The target was a SWIM-type domain-containing protein from Chloroflexota.

Target sequence: MKPTNIKQLQAQSRRMQAHRVDRHTLVVQSTSNPQANHIVTVEFDKEDIVQARCTCQWALNRGVACTHVMAALEYLASKKNRTLSFWPTREDAQRQKQRVFYLAGQGKDEDQDNGVWITSRTG

Starting minibinder sequence: NPYEMYAMIDRTIRKAALKSPEAALRAKKRIKEKYARELSDDERWYLENAFKKYIYEWRQRNQ

Predicted complex (target, then binder):
């Protein structure tokens, strides 16, 4: 289940802080509500496919690309000097002419369009 | 209510972690034992990660 307002969520995610707890686990904190912490787990199944889960209610209800997942992935990318952007379709991501990743849905995916597309650029 | 198990897990681990990390670990083990047949894979994932979250928060308070 994709969010309907990806640009707004992406902007919100950039105001969050993430801290790594272990190799696959991050804590994400909101700067506006420091009592609203969430855990994000991240796995890379294939070179350009990432699996991410969050303890937030949206993600527990099979939502993809909550602000916490975005913040966690942005944190990991920043350690490699990369900047991420999030897109609802593959075509939108491909128009950016950058490296493309797929953020897969966490539920049983029969098929199509359950994920969100990510572009990565240097800087 | 499909979220009742998540809420029970979250509340139990949170309360235990306020006391100590050892109490939180005991609470996690008790939930695993008591609900061994009821917990879904998703609920087991949540249990492990709620534990990690509340231990992280305990460490922040005790630095």
């Amino acid at each position: 289940m994709k969010p309907t307002n990806i640009k707004q969520l992406q902007a919100q995610s950039r105001r969050m802080q993430a801290h790594r707890v272990d190799r696959h686990t991050l804590v994400v904190q909101s700067t506006s509500n420091p009592q609203a912490n969430h855990i994000v787990t991240v796995e890379f199944d294939k070179e350009d496919i990432v699996q991410a889960r969050c303890t937030c209610q949206w993600a527990l209800n099979r939502g993809v690309a909550c602000t916490h997942v975005m913040a966690a992935l942005e944190y990991l990318a920043s350690k490699k000097n990369r900047t991420l952007s999030f897109w609802p379709t593959r075509e939108d991501a491909q128009r950016q002419k950058q490296r493309v990743f797929y953020l897969a849905g966490q539920g049983k995916d029969e098929d199509q369009d359950n994920g969100v597309w990510i572009t990565s650029r240097t800087g | 209510n499909p979220y009742e198990m998540y809420a029970m897990i979250d509340r139990t681990i949170r309360k235990a972690a306020l006391k100590s990390p050892e109490a939180a670990l005991r609470a996690k083990k008790r939930i695993k034992e008591k609900y061994a047949r009821e917990l879904s894979d998703d609920e087991r994932w949540y249990l492990e990660n709620a534990f990690k979250k509340y231990i992280y928060e305990w460490r922040q308070r005790n630095q």

All structures and effects described here were predicted computationally, and none was measured.

## Lys53Leu

The first mutant, Lys53Leu in the binder's third helix, ranked far higher than the starting design. Lysine had rested against target Asn37 and Ile39, and leucine kept those neighbours while also reaching Val27 and His38. The valine and isoleucine form a nonpolar patch on the target's strands, which probably suited a branched hydrocarbon better than a long, charged side chain. This mutant became the parent, the design on which further mutations were made.

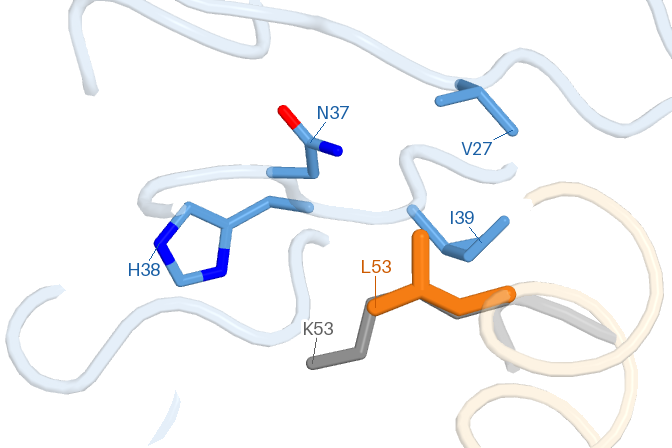
Lys53Leu, with the old side chain in gray, the new one in orange, and target Val27, Asn37, His38 and Ile39 in blue. These views use one predicted model apiece and draw its polar contacts as dashes; some don't hold up in repeat predictions, and the text doesn't count them.

## Lys29Ala, Ala50Met and Tyr56Trp

The predicted effect of combining Lys29Ala, Ala50Met and Tyr56Trp was positive. In helix 3, Met50 reached target Thr55, which alanine had not. Trp56 laid a broader ring against target His19, Val21 and Val27, though it lost the tyrosine's contact with Gln29. Binder position 29, in helix 2, had no lasting contact either way. Added nonpolar packing may explain the gain, but no single mutation could be credited. All three were carried into the new parent.

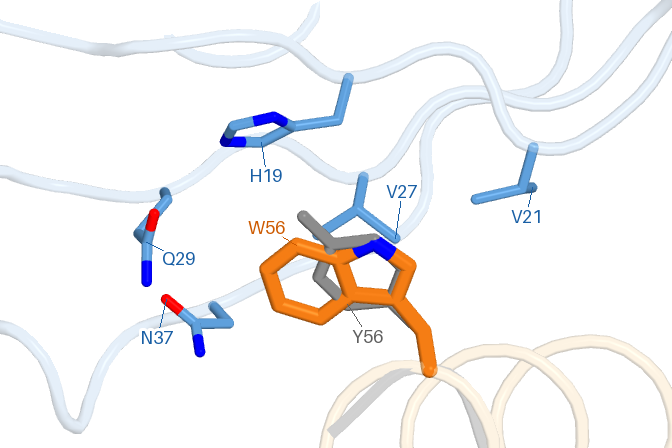
Tyr56Trp beside target His19, Val21, Val27, Gln29 and Asn37.

## Tyr3Glu

Tyr3Glu, in helix 1, was predicted to be harmless. The tyrosine had leaned on target Asn61 and hydrogen-bonded to it, whereas glutamate found no stable partner. Binder Trp56 also lost touch with target Val21. These contacts apparently contributed little, and the parent was kept.

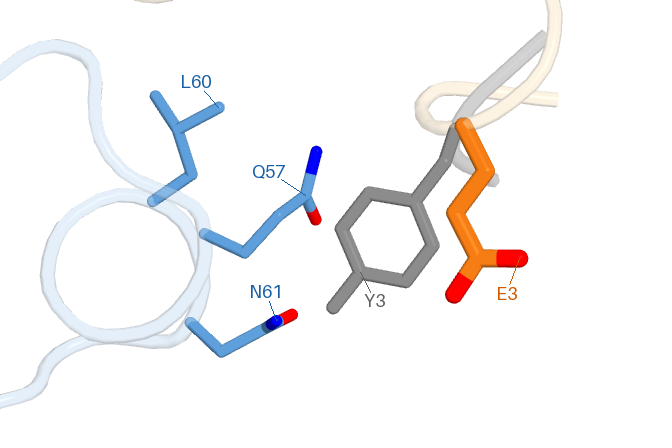
Tyr3Glu near target Gln57, Leu60 and Asn61.

## Tyr3Asn, Arg14Lys and Leu25Lys

A mutant carrying Tyr3Asn, Arg14Lys and Leu25Lys ranked about level with the parent and did not replace it. The shorter Asn3 gave up the contact with target Asn61. Lys14, also in helix 1, only grazed target Gln35, and position 25 in helix 2 stayed out of the interface.

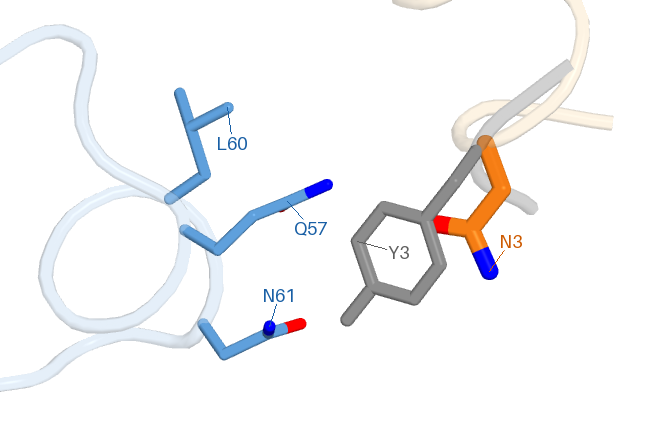
Tyr3Asn near target Gln57, Leu60 and Asn61.

## Tyr3Leu, Lys52Leu and Glu57Thr

Together, Tyr3Leu, Lys52Leu and Glu57Thr were predicted to weaken binding and were dropped. Lys52, in helix 3, had formed a salt bridge with target Asp22 and a hydrogen bond with Thr25, neither of which a leucine side chain can make. Thr57 lost the glutamate's hydrogen bond to target Asn37, and Leu3 merely brushed target Gln57 and Asn61. Since other replacements of Tyr3 had been tolerated, the polar losses in helix 3 were the likelier cause.

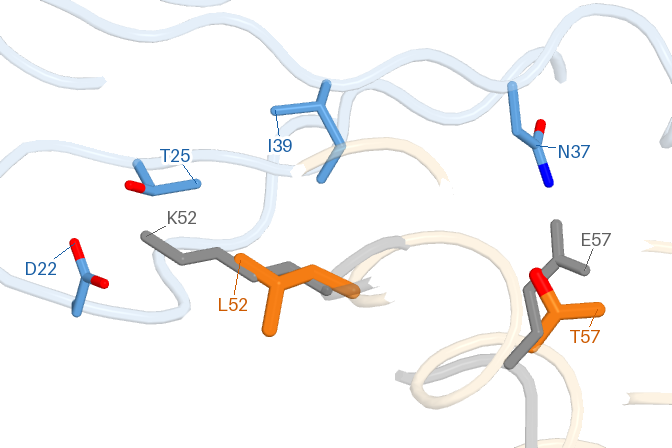
Lys52Leu and Glu57Thr with target Asp22, Thr25, Asn37 and Ile39.

## Leu53Phe

Leu53Phe underperformed the parent in silico. Phenylalanine met the same target residues as the parent's leucine, Val27, Asn37 and Ile39, but the nearby hydrogen bond from binder Glu57 to target Asn37 disappeared. The rigid ring may have fitted this patch less well despite being nonpolar, so leucine stayed.

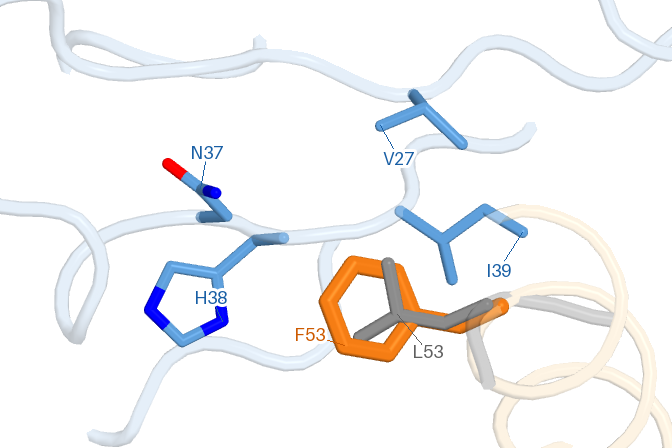
Leu53Phe against target Val27, Asn37, His38 and Ile39.

## Tyr3Ala, Arg14Lys and Leu18Glu

The helix 1 mutations Tyr3Ala, Arg14Lys and Leu18Glu had a neutral predicted effect and were not retained. Alanine no longer engaged target Asn61, again suggesting that this contact was dispensable. Binder positions 14 and 18 had no persistent partner on the target before or after.

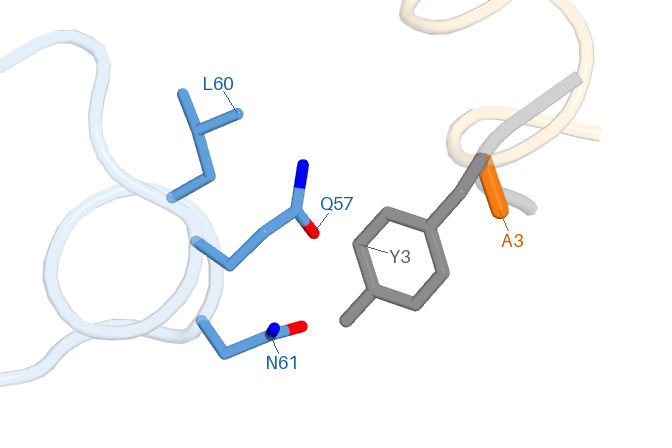
Tyr3Ala near target Gln57, Leu60 and Asn61.

## Asp42Lys, Tyr46Ile and Lys52Ala

With Asp42Lys, Tyr46Ile and Lys52Ala, all in helix 3, the design ranked far lower than the parent. Reversing the charge at position 42 broke a salt bridge with target Arg53, and the lysine instead lay against target Leu60, hydrogen-bonding to its backbone. Ile46 kept the tyrosine's contact with Leu60 but lost target Thr55, while Ala52 engaged neither Asp22 nor Thr25 of the target. Lost charge pairing and reduced packing could both have contributed, and the mutant was discarded.

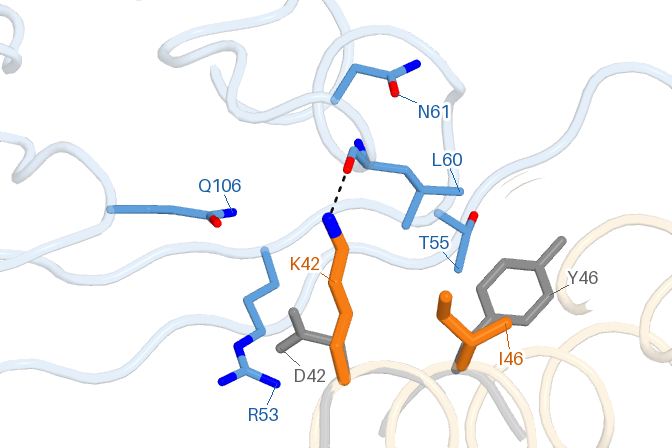
Asp42Lys and Tyr46Ile with target Arg53, Thr55, Leu60, Asn61 and Gln106.

## Tyr46Asn

On its own, Tyr46Asn was predicted to be very harmful. Asparagine still touched target Thr55 and Leu60 and even added a hydrogen bond to the Thr55 backbone, while binder Asp42 gained a salt bridge with target Arg62. However, binder Trp45 and Lys52 lost their hydrogen bonds to target Thr41 and Thr25, respectively. The large aromatic ring probably seated helix 3 in a way that a small amide could not. Tyr46 was kept.

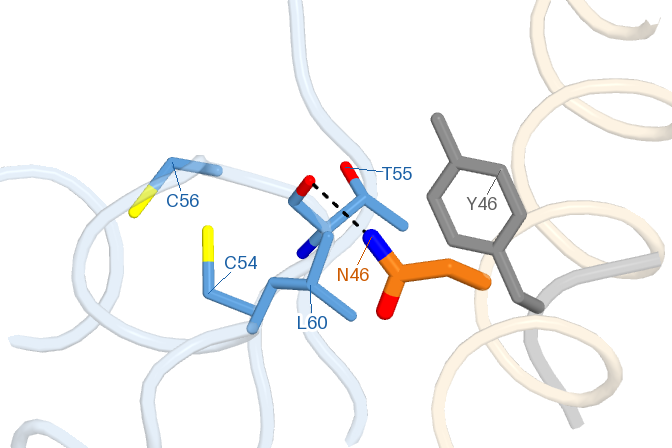
Tyr46Asn beside target Cys54, Thr55, Cys56 and Leu60.

## Trp45Glu, Lys52Gln and Leu53Tyr

The combination of Trp45Glu, Lys52Gln and Leu53Tyr had a strongly negative predicted effect and was set aside. The binder could not be placed reliably on the target, so its new contacts were unknown. In the parent, Trp45 in helix 3 had covered target Thr41, Arg53, Cys54 and Thr55. Replacing that ring, the charge of Lys52 and the compact Leu53 at once may have removed too much support.

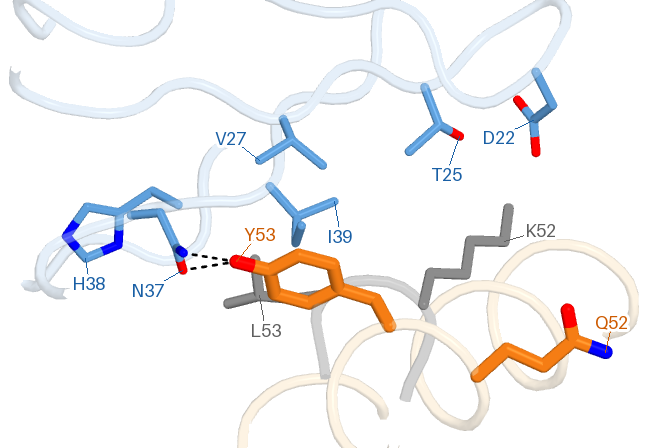
Leu53Tyr and Lys52Gln with target Asp22, Thr25, Val27, Asn37, His38 and Ile39.

## Asn1Ser, Tyr3Ser and Lys15Arg

Asn1Ser, Tyr3Ser and Lys15Arg left the ranking essentially unchanged, and the parent stood. Ser3 let go of target Asn61. Neither the binder's first residue nor position 15 in helix 1 held on to the target in either form, which was consistent with their tolerance of change.

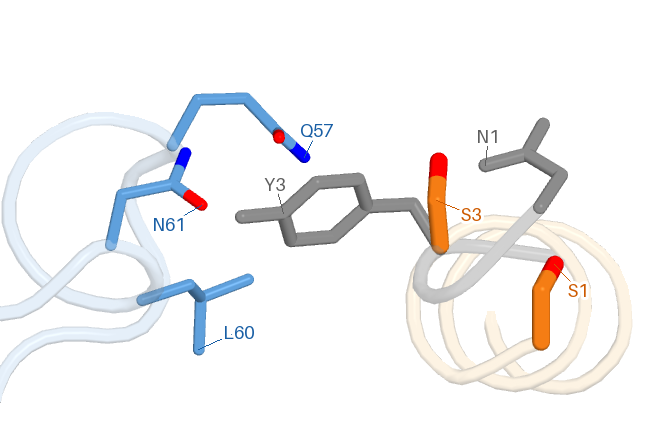
Tyr3Ser and Asn1Ser with target Gln57, Leu60 and Asn61.

## Phe51Tyr

Phe51Tyr was predicted to be neither helpful nor harmful. Although it lay in helix 3 among interface residues, neither ring made sustained contact with the target, so the added hydroxyl presumably had nothing there to bond with. The parent kept phenylalanine.

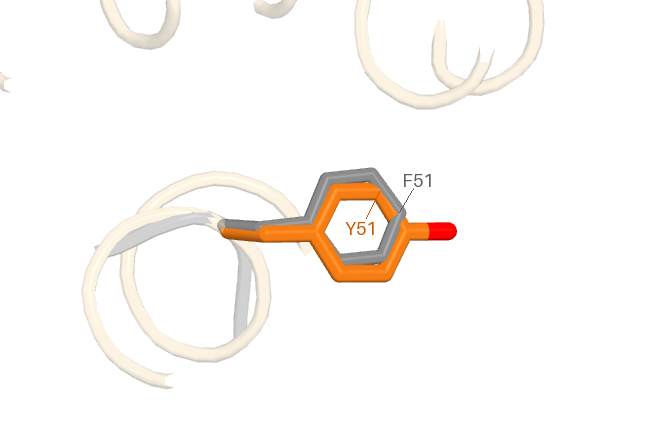
Phe51Tyr, with no target residue close enough to be drawn.

## Asn49Met

The helix 3 mutant Asn49Met performed much like the parent in silico and was not adopted. Asparagine had touched target Ile39, and methionine extended to Thr41 and Thr55 as well. Meanwhile, binder Trp45 lost its hydrogen bond to target Thr41, so the gain and the loss may have cancelled.

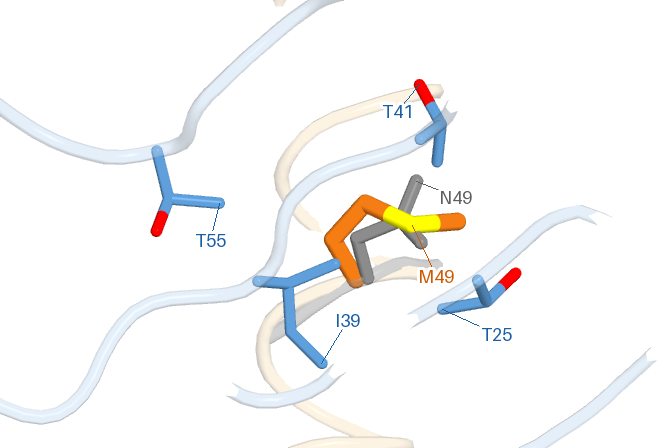
Asn49Met among target Thr25, Ile39, Thr41 and Thr55.

## Met50Tyr

For Met50Tyr, the predicted effect was negative, and methionine was retained. Both side chains rested on target Thr55. Elsewhere, binder Tyr3 shifted its packing from target Asn61 to Leu60, and binder Leu53 picked up target His38. These small changes did not explain the decline.

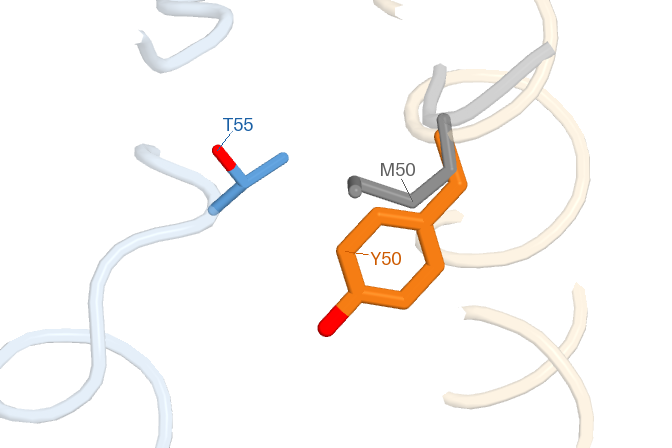
Met50Tyr beside target Thr55.

## Tyr3Glu, Asn49Gln and Trp58Tyr

Combining Tyr3Glu, Asn49Gln and Trp58Tyr made no appreciable difference to the ranking. Like methionine, Gln49 spread from target Ile39 to Thr41 and Thr55, and binder Trp45 again lost its hydrogen bond. Glu3 gave up target Asn61, and position 58 in helix 3 remained outside the interface. The parent was unchanged.

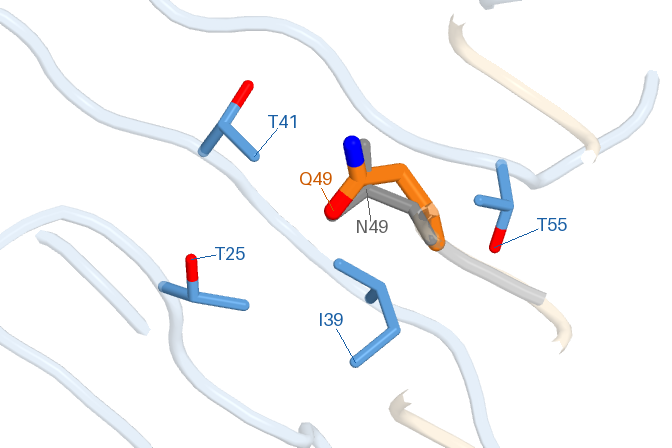
Asn49Gln among target Thr25, Ile39, Thr41 and Thr55.

## Tyr3Arg, Asp42Glu and Lys52Glu

The mutant with Tyr3Arg, Asp42Glu and Lys52Glu ranked lower and was not carried forward. Glu42 preserved the negative charge, yet the salt bridge with target Arg53 faded to a glancing contact, suggesting that length mattered. Glu52 lost target Asp22 and Thr25, and may have been repelled by the aspartate. Arg3 lost target Asn61, but that loss had been tolerated before, making the broken salt bridges the more plausible cause.

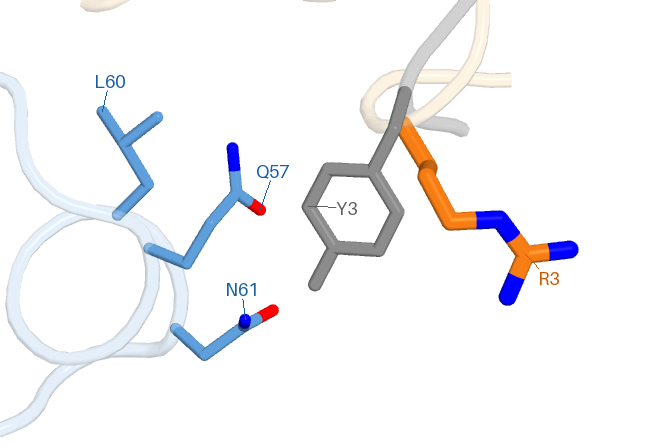
Tyr3Arg near target Gln57, Leu60 and Asn61.

## Trp45Asp

Trp45Asp was predicted to weaken binding. Aspartate stayed against target Arg53 and formed a salt bridge with it, but surrendered the tryptophan's packing on target Thr41, Cys54 and Thr55, along with the hydrogen bond to Thr41. A new charge pair apparently could not replace the broad indole surface, and Trp45 remained.

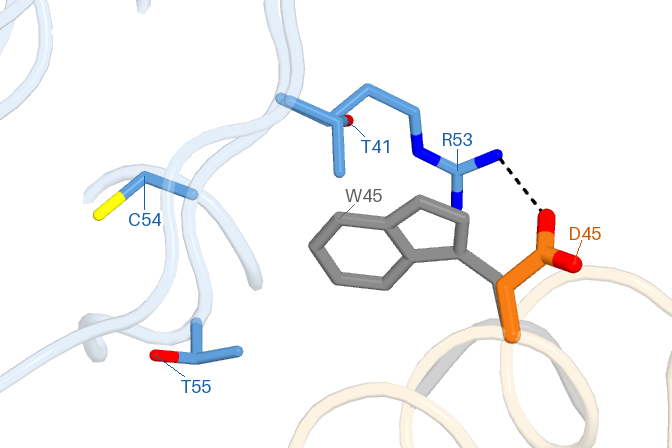
Trp45Asp with target Thr41, Arg53, Cys54 and Thr55.

## The resulting design

The best design overall carried Lys29Ala, Ala50Met, Lys53Leu and Tyr56Trp. It ranked far higher than the start, and its interface was predicted with confidence.

Final sequence: NPYEMYAMIDRTIRKAALKSPEAALRAKARIKEKYARELSDDERWYLENMFKLYIWEWRQRNQ

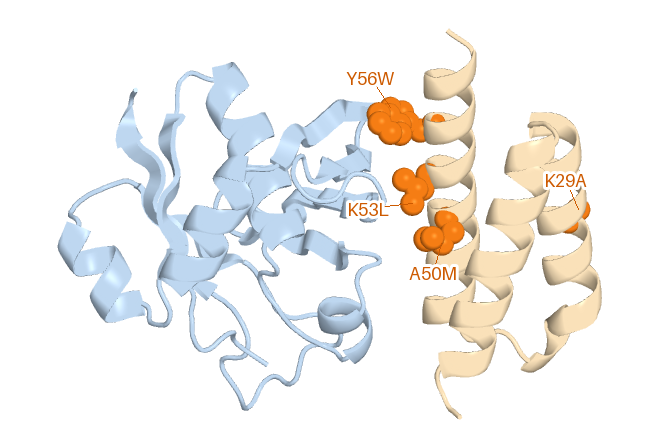
The final complex, with the target in pale blue, the binder in pale orange, and side chains that differ from the start as orange spheres.

The predictions favored an interface carried by the binder's third helix. They preferred large aromatics at positions 45 and 46, with tryptophan over target Thr41 and Arg53 to Thr55, and tyrosine against target Thr55 and Leu60. At binder position 53, leucine suited target Val27 and Ile39 better than lysine or phenylalanine did. Met50 on target Thr55 and Trp56 on target His19, Val21 and Val27 belonged to a favored combination, although their separate contributions were unresolved.

Around this core, the predictions appeared to favor complementary charges, with binder Asp42 facing target Arg53 and binder Lys52 facing target Asp22, though neither was mutated alone. Binder positions 3 and 49 accepted other side chains without benefit, as did several positions outside the interface. The changes to avoid, by these predictions, were small polar residues at 45 or 46, aromatic rings at 50 or 53, and probably any that broke the flanking salt bridges.